The target was a PD-(D/E)XK endonuclease-like domain-containing protein from unclassified Theionarchaea, possibly just one domain of it.

Target sequence: MRMEKTFYHGIPYTFLFDEKKIKESENHHKGKFLTYSQNLLETRLPDGFSHPPRASRMRFPRLKCYEIDHPLREFAQYAHRVSLEGSRHERMETFLMLSDRASVAVEVPVWMTPKESQLFDSNLTGHIDLVRLTDKIEIWDYKPYASREIFACCQVYWYCRMLSTRLRIDIDEFRCGFFDAYNVYVIEPEYVPFQKTLKDYF

Starting nanobody, numbered sequentially along the chain: QVQLQESGGGLVQPGGSLRLSCAASGSIPDILYIGWYRQVPGKERELVATISVIGETDFADSARGRFTISRGNAKNTVYLQMNNLKPEDTAVYYCWSVDLSDLNGDTWGQGTQVTVSS

Modelled complex:
Amino acid sequence: MRMEKTFYHGIPYTFLFDEKKIKESENHHKGKFLTYSQNLLETRLPDGFSHPPRASRMRFPRLKCYEIDHPLREFAQYAHRVSLEGSRHERMETFLMLSDRASVAVEVPVWMTPKESQLFDSNLTGHIDLVRLTDKIEIWDYKPYASREIFACCQVYWYCRMLSTRLRIDIDEFRCGFFDAYNVYVIEPEYVPFQKTLKDYF
Amino acid sequence: QVQLQESGGGLVQPGGSLRLSCAASGSIPDILYIGWYRQVPGKERELVATISVIGETDFADSARGRFTISRGNAKNTVYLQMNNLKPEDTAVYYCWSVDLSDLNGDTWGQGTQVTVSS
């Protein structure tokens, strides 16, 4: 069953998740993700979702990304051949939710409070384009020109940290990256030197 | 509207094999996601196997290693090869698909009976 809620933060963001796919996943943490997703239907998001700091504006830390072979490239190629309604992002997200068994949620709100981050004076916030459940919790950002991206690794790193915080799941249970129809890039978030880079950001 | 028609069910002895077929017809040339569910009377339908448009497969634990799923050359037909069948595999098997012509809809076949008994 697909469940959705629209959040209004200057513009609308429609969070959507599929309970059936989550329940049928073999990921050990599916229950935590299902509970988080269900609670979001009744949750007021923290202040800061309509203004900085947001993960999409982060330029730090500067991370190495690795190109990999991943099913998302092939799904993205197929999505371009199919006529769907909406913006480029909406069409890709709709296609993946319909055609990819592992794609369980889109536009997922995440955050870290000042106490949780111990780096910012206000909430860090974001919306994850796509969550997939495999042997890992996969966090993906769709970037139509992925090979030209400079800061996408930073953005997905912060999505990973925020979701890890919300779920209380170790960061080594995650895989995160960004993709288009030509390339898929990932980082290994458990190896990122957190504290030194954040102090240099500002 | 997509229509799904199953075939290949029947009676088989334990340890035997069956091959189920699902033929898709109607207005959809590309089936994005197709698979098989099964139902024992009095229980909910449960996933058996799925195959995506890009050929990725997924299996329930009860089927993994014994069943395989594949598409035909024209991609309008899906096969479930069931090997080493057990009495616990006795159920009605339903072909199921999601398609782009009905973004919120699932399409179900009529079902085919598989019975595994000595």
């Amino acid at each position: 069953m697909r469940m959705e809620k629209t959040f209004y933060h200057g513009i609308p963001y429609t969070f959507l998740f599929d309970e059936k796919k989550i329940k049928e996943s073999e990921n050990h943490h599916k229950g935590k993700f299902l509970t988080y997703s269900q609670n979001l239907l009744e949750t007021r998001l923290p202040d800061g979702f309509s203004h900085p700091p947001r993960a999409s504006r982060m330029r730090f830390p500067r991370l190495k990304c690795y190109e990999i072979d991943h099913p998302l490239r092939e799904f993205a190629q197929y999505a371009h051949r199919v006529s769907l309604e909406g913006s480029r992002h909406e069409r890709m997200e709709t296609f993946l939710m319909l055609s990819d068994r592992a794609s369980v949620a889109v536009e997922v709100p995440v955050w870290m409070t000042p106490k949780e981050s111990q780096l910012f004076d206000s909430n860090l916030t974001g919306h994850i384009d796509l969550v997939r459940l495999t042997d890992k919790i996969e966090i993906w950002d769709y970037k139509p020109y992925a090979s030209r991206e400079i800061f996408a690794c930073c953005q997905v790193y912060w999505y990973c940290r925020m979701l890890s915080t919300r779920l209380r799941i170790d960061i080594d249970e995650f895989r995160c990256g960004f993709f288009d129809a030509y390339n898929v890039y990932v980082i290994e978030p458990e190896y990122v030197p957190f504290q030194k880079t954040l102090k240099d950001y500002f | 509207q997509v229509q799904l028609q199953e075939s290949g069910g029947g009676l088989v002895q334990p340890g035997g094999s069956l091959r189920l077929s699902c033929a898709a017809s109607g207005s959809i040339p590309d089936i994005l996601y197709i698979g098989w569910y099964r139902q024992v009377p009095g229980k909910e339908r449960e996933l058996v196997a799925t195959i995506s448009v890009i050929g990725e497969t997924d299996f329930a634990d009860s089927a993994r290693g014994r069943f395989t799923i594949s598409r035909g050359n024209a991609k309008n037909t899906v096969y479930l090869q069931m090997n080493n069948l057990k009495p616990e595999d006795t159920a009605v098997y339903y072909c199921w698909s999601v398609d782009l012509s009905d973004l919120n809809g699932d399409t179900w076949g009529q079902g085919t009976q598989v019975t595994v008994s000595s």

All structures and binding changes described here were computed from modelled interfaces, not measured.

## Design 1: positions 33 and 56

Replacing Y to E at position 33 (CDR1) and E to Y at position 56 (CDR2) gave a better predicted binder than the starting nanobody. Y33 had rested against target S99 and R101, hydrogen bonding to the arginine. E33 gave up S99 but formed a salt bridge with R101, while binder D58 lost its own bridge to that residue. Y56 kept the contact with target P71 and removed a negative charge from beside target D100.

Nearby, binder L32 gained contact with target L98, and framework Y37 reached target E24 and hydrogen bonded to R101. Both replacements plausibly improved the charge match, though their contributions could not be separated. This design became the current lead.

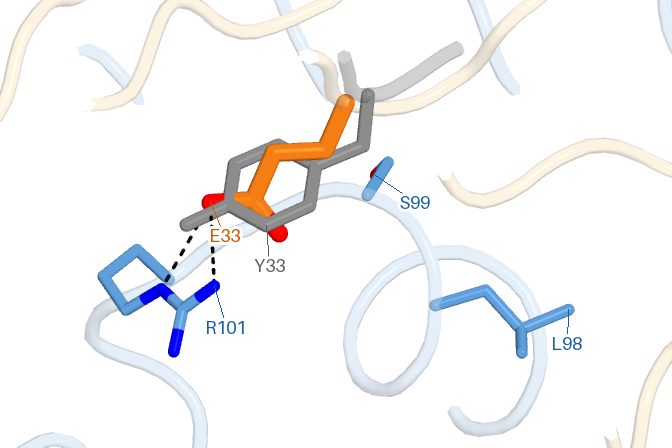
Y to E at position 33 near target L98, S99 and R101, with the old side chain gray, the new one orange and target residues blue. Dashes in these pictures mark polar contacts in a single prediction; only those that persist from model to model count as bonds in the text.

## Design 2: positions 32 and 54

L to I at position 32, together with I to A at position 54, was predicted to be severely damaging. In the current lead, L32 lay against target L98 and S99, and I54 against target E74, F75 and Y78. The variant could not be placed reliably on the target. Alanine may have removed too much hydrophobic surface, or the branching of I32 may have fitted badly.

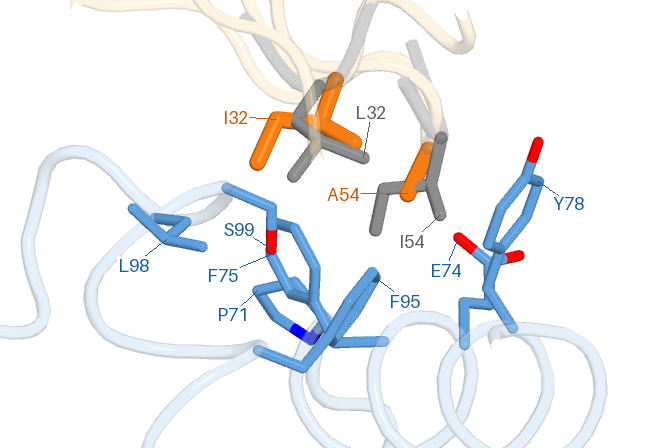
L to I at position 32 and I to A at position 54, overlaid on the earlier pose near target F75, Y78 and L98.

## Design 3: positions 32 and 98

Combining L to I at position 32 with V to E at position 98 (CDR3) produced a much poorer predicted binder. I32 no longer touched the target consistently, and E98 exchanged valine's contact with target L98 for a salt bridge to target R2. Binder D106 gained a bridge to target K20, while D61 lost a backbone hydrogen bond with target E26. The new charge pairs apparently could not make up for the lost packing around target L98.

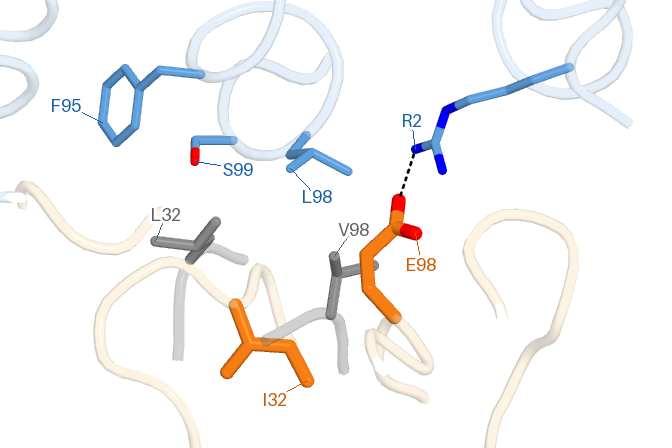
L to I at position 32 and V to E at position 98, with target R2, F95, L98 and S99.

## Design 4: position 104

On its own, N to F at position 104 in CDR3 was predicted to be highly damaging. Both side chains only grazed target R2, but the nanobody shifted on the target. The local contacts did not explain the drop, although asparagine can adopt backbone angles that phenylalanine disfavors, so loop shape may have mattered.

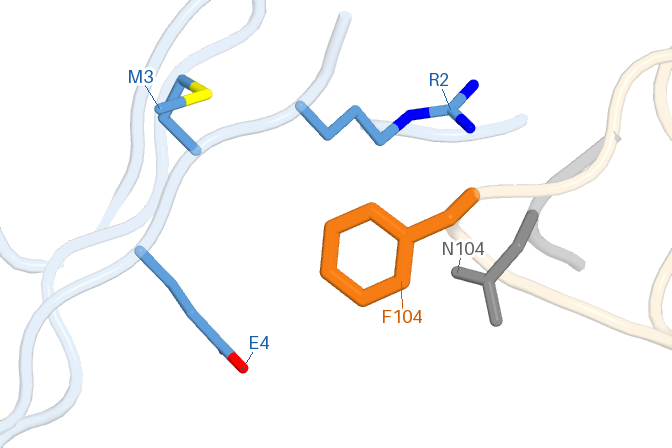
N to F at position 104, beside target R2, M3 and E4.

## Design 5: positions 33 and 59

With E to G at position 33 and F to Y at position 59 (CDR2), the nanobody was a far poorer predicted binder. No dependable binding arrangement emerged. Glycine could not reproduce the packing or salt bridge of E33 with target R101. Since F59 had no consistent target contact, position 33 was the likelier cause.

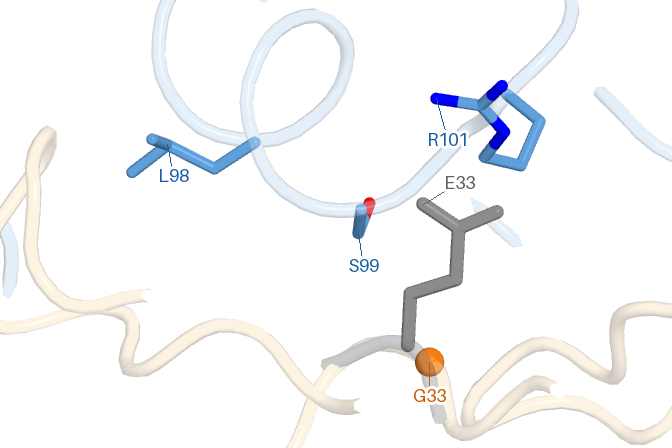
E to G at position 33, with target L98, S99 and R101.

## Design 6: positions 53 and 54

The CDR2 replacements V to N at position 53 and I to T at position 54 were predicted to be very damaging. V53 had leaned on target Y78, and I54 on target E74, F75 and Y78. The new complex was too uncertain to assign contacts. Polar side chains probably suited this aromatic helix face poorly, because burying them costs hydrogen bonds to water.

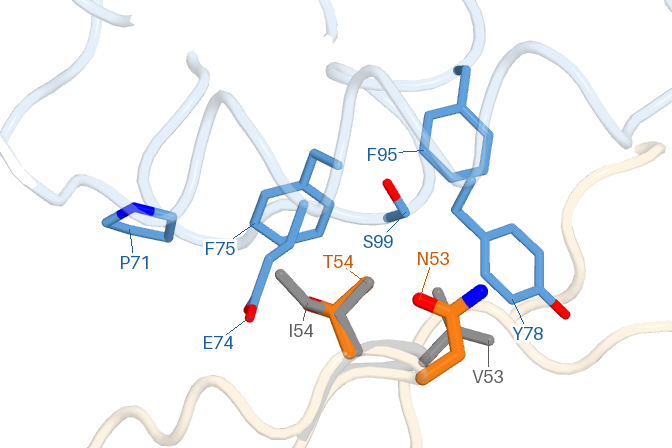
V to N at position 53 and I to T at position 54, overlaid on the earlier pose near target E74, F75 and Y78.

## Design 7: position 54

A single replacement, I to Y at position 54, made a much poorer predicted binder. The isoleucine's fit against target E74, F75 and Y78 gave way to an unresolved placement. Tyrosine might seem a natural partner for aromatic neighbors, but its long, rigid ring may not have fitted. Taken with the alanine and threonine designs, this suggested a need for a medium-sized aliphatic side chain.

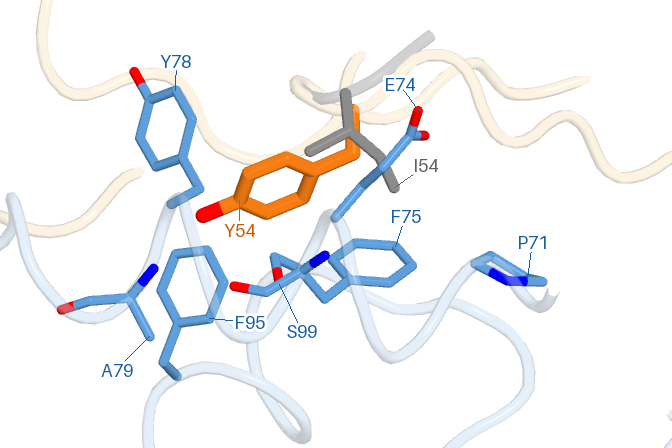
I to Y at position 54, overlaid on the earlier pose near target E74, F75 and Y78.

## Design 8: positions 30 and 33

In CDR1, D to G at position 30 plus E to W at position 33 was predicted to be strongly damaging. D30 had hydrogen bonded to target Y78, and E33 had paired with target R101. Neither new side chain could make the same interaction, and the model found no convincing way to seat the variant. Tryptophan can stack on arginine, but nothing here suggested that this could substitute for the charge pair.

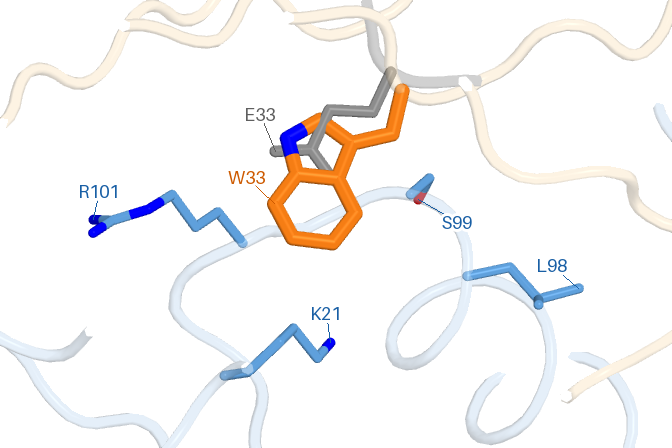
E to W at position 33, with target K21, L98, S99 and R101.

## Design 9: position 50

Predicted binding was far poorer after T to Y at position 50 in CDR2. Threonine had only brushed target R101, whereas tyrosine pressed against it. Meanwhile, binder D58 lost contact with R101, and framework L47 lost target E24. The larger side chain seemed to gain its contact by crowding out its neighbors.

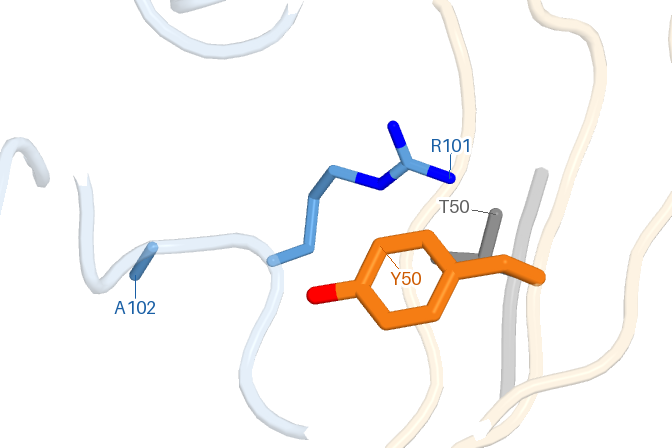
T to Y at position 50, next to target R101 and A102.

## Design 10: positions 50 and 59

Pairing T to Y at position 50 with F to R at position 59 also gave a much poorer predicted binder than the current lead. T50 had lightly touched target R101 and F59 had no regular partner, but the variant's contacts could not be established. Y50 alone had already been predicted to be damaging, so this said little about R59 except that it offered no rescue.

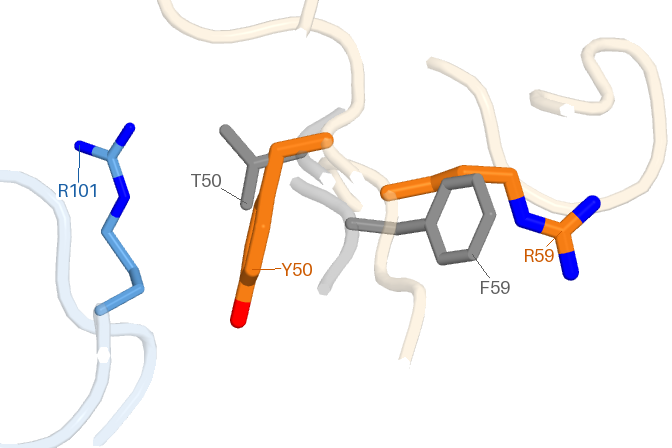
T to Y at position 50 and F to R at position 59, with target R101.

## Design 11: positions 104 and 106

The model predicted N to D at position 104 with D to W at position 106 to be severely damaging. These CDR3 residues had only skimmed target R2 and K20, respectively, yet the variant had no trustworthy placement. Such light contacts did not account for the result. Altered loop shape, or losing the acid near K20, might have contributed.

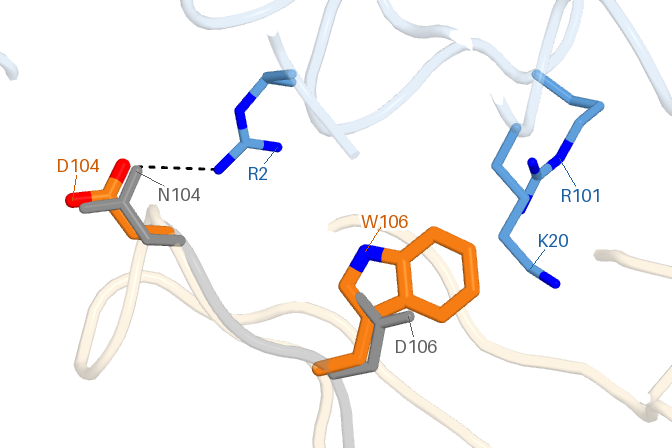
N to D at position 104 and D to W at position 106, with target R2, K20 and R101.

## Design 12: positions 99 and 103

Together, D to N at position 99 and L to V at position 103 in CDR3 were predicted to be advantageous. Neither D99 nor N99 engaged the target consistently. V103 kept the backbone hydrogen bond to target R2 and the contact with target L98, but no longer reached target L84. The contacts gave no clear reason for the gain, which might have come from removing a charge or from a better-seated loop. Both replacements were carried into the current lead.

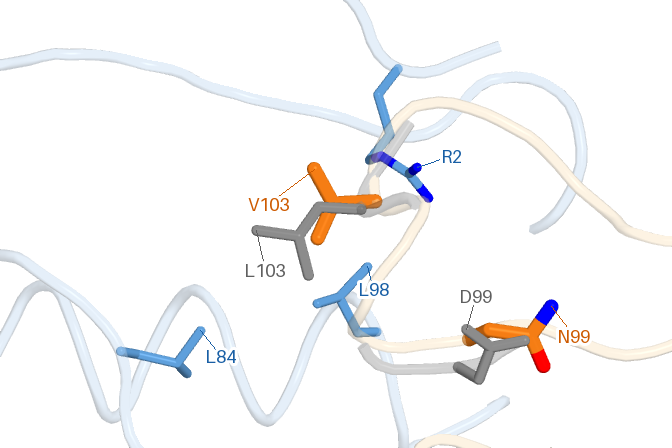
D to N at position 99 and L to V at position 103, with target R2, L84 and L98.

## Design 13: position 50

T to L at position 50 resulted in a far poorer predicted binder. Leucine made fuller contact with target R101 than threonine had, and binder E33 gained contact with target S99 and a hydrogen bond to the R101 backbone. However, binder L47, D58 and V103 came away from target E24, R101 and L98, respectively. The losses at L47 and D58 echoed the tyrosine design, suggesting that bulk was the problem, whether aromatic or aliphatic.

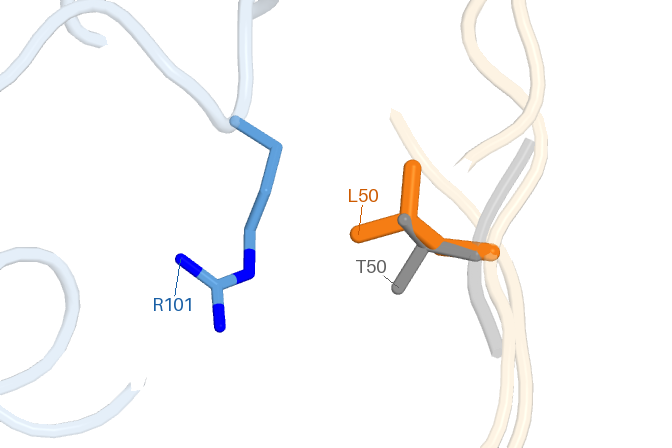
T to L at position 50, beside target R101.

## Design 14: positions 33 and 53

E to L at position 33, made alongside V to E at position 53, was predicted to be highly damaging. Leucine could not preserve the salt bridge with target R101, and glutamate put a charge where valine had met target Y78. With the modelled arrangement unreliable, either mismatch could have been responsible.

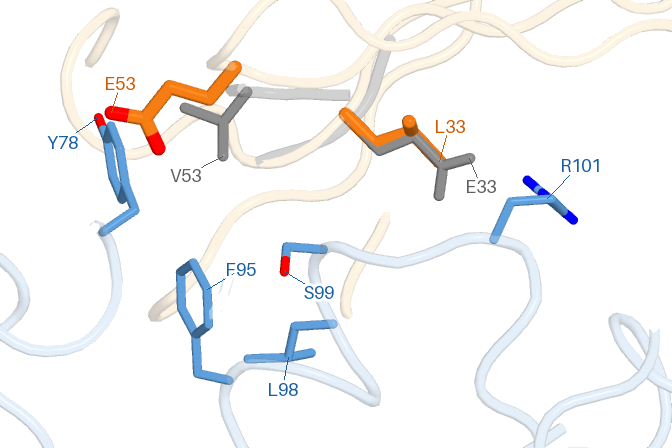
E to L at position 33 and V to E at position 53, overlaid on the earlier pose near target Y78, F95 and R101.

## Design 15: position 98

The nanobody became a better predicted binder with V to T at position 98. Threonine kept valine's contact with target L98 and added a hydrogen bond to that residue's backbone. Binder E33 also gained contact with target S99, W96 met target K20, and R64 formed a salt bridge with target E26 as D61 lost contact with it. Unlike the glutamate tried earlier, threonine has nearly valine's shape, which probably let it add a polar interaction without sacrificing fit. This design took over as the current lead.

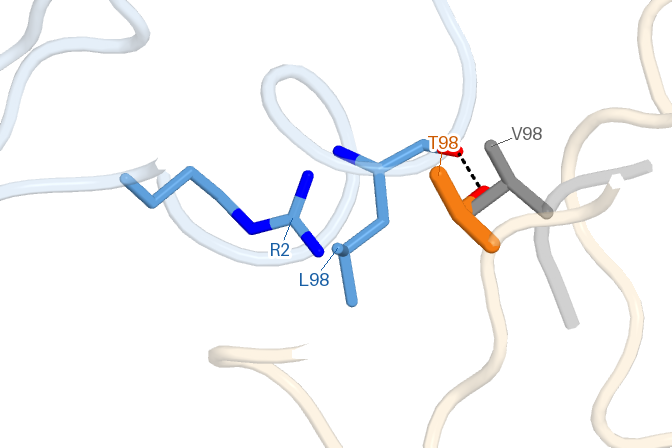
V to T at position 98, with target R2 and L98.

## Design 16: positions 52 and 53

Introducing S to V at position 52 and V to F at position 53 gave a much poorer predicted binder. S52 had sat against target F75, and V53 against target Y78 and F95. The variant could not be positioned with any certainty. Both replacements added bulk, so this part of CDR2 may have been overfilled despite the hydrophobic match.

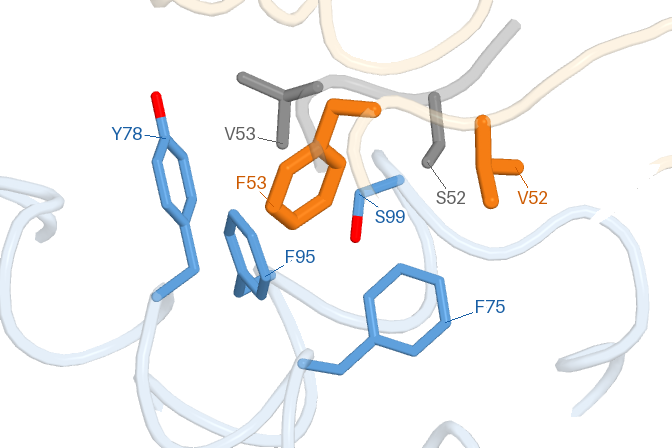
S to V at position 52 and V to F at position 53, overlaid on the earlier pose near target F75, Y78 and F95.

## The resulting nanobody

Design 15 was the best overall, carrying E33, Y56, T98, N99 and V103. It was a far better predicted binder than the starting nanobody, and its interface was modelled with confidence.

Final sequence: QVQLQESGGGLVQPGGSLRLSCAASGSIPDILEIGWYRQVPGKERELVATISVIGYTDFADSARGRFTISRGNAKNTVYLQMNNLKPEDTAVYYCWSTNLSDVNGDTWGQGTQVTVSS

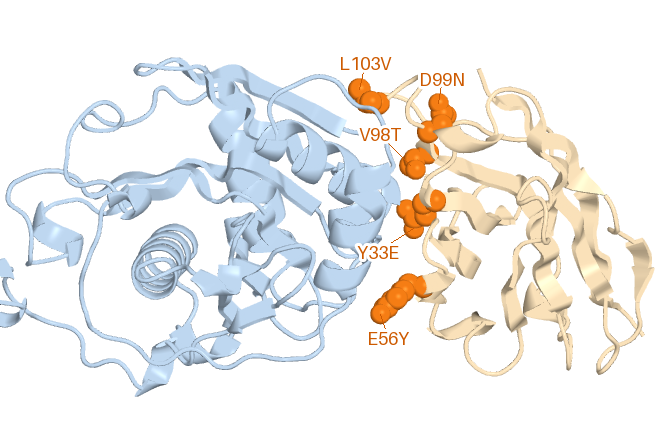
The final complex, with the target pale blue, the binder pale orange and side chains that differ from the start as orange spheres.

## What the predictions favored

On the target's aromatic patch of F75, Y78 and F95, the predictions favored small S52 followed by aliphatic V53 and I54. Binder Y56 flanked these, touching target P71 and hydrogen bonding to target E74, and it avoided placing an acid near target D100. Around target R101, they favored acidic E33, supported by D58, with a compact threonine at position 50.

Target L98 was best served by closely fitting binder side chains: L32, V103 and T98, the last also bonding to its backbone. Elsewhere in CDR3, L100 covered target V82 and L84, while D106 and the backbones of V103 and G105 held target R2. The framework contributed too, with Y37 hydrogen bonding to target K20 and E24, and R64 pairing with target E26.

The clearest things to avoid, each tested alone, were extra bulk at position 50, tyrosine at 54 and phenylalanine at 104. Paired replacements argued more tentatively against removing the acid at 33, using isoleucine at 32, shrinking I54, or making positions 52 to 54 bulkier or more polar. Overall, the predictions favored matched charges and shape-preserving replacements over new contacts gained at the expense of existing packing.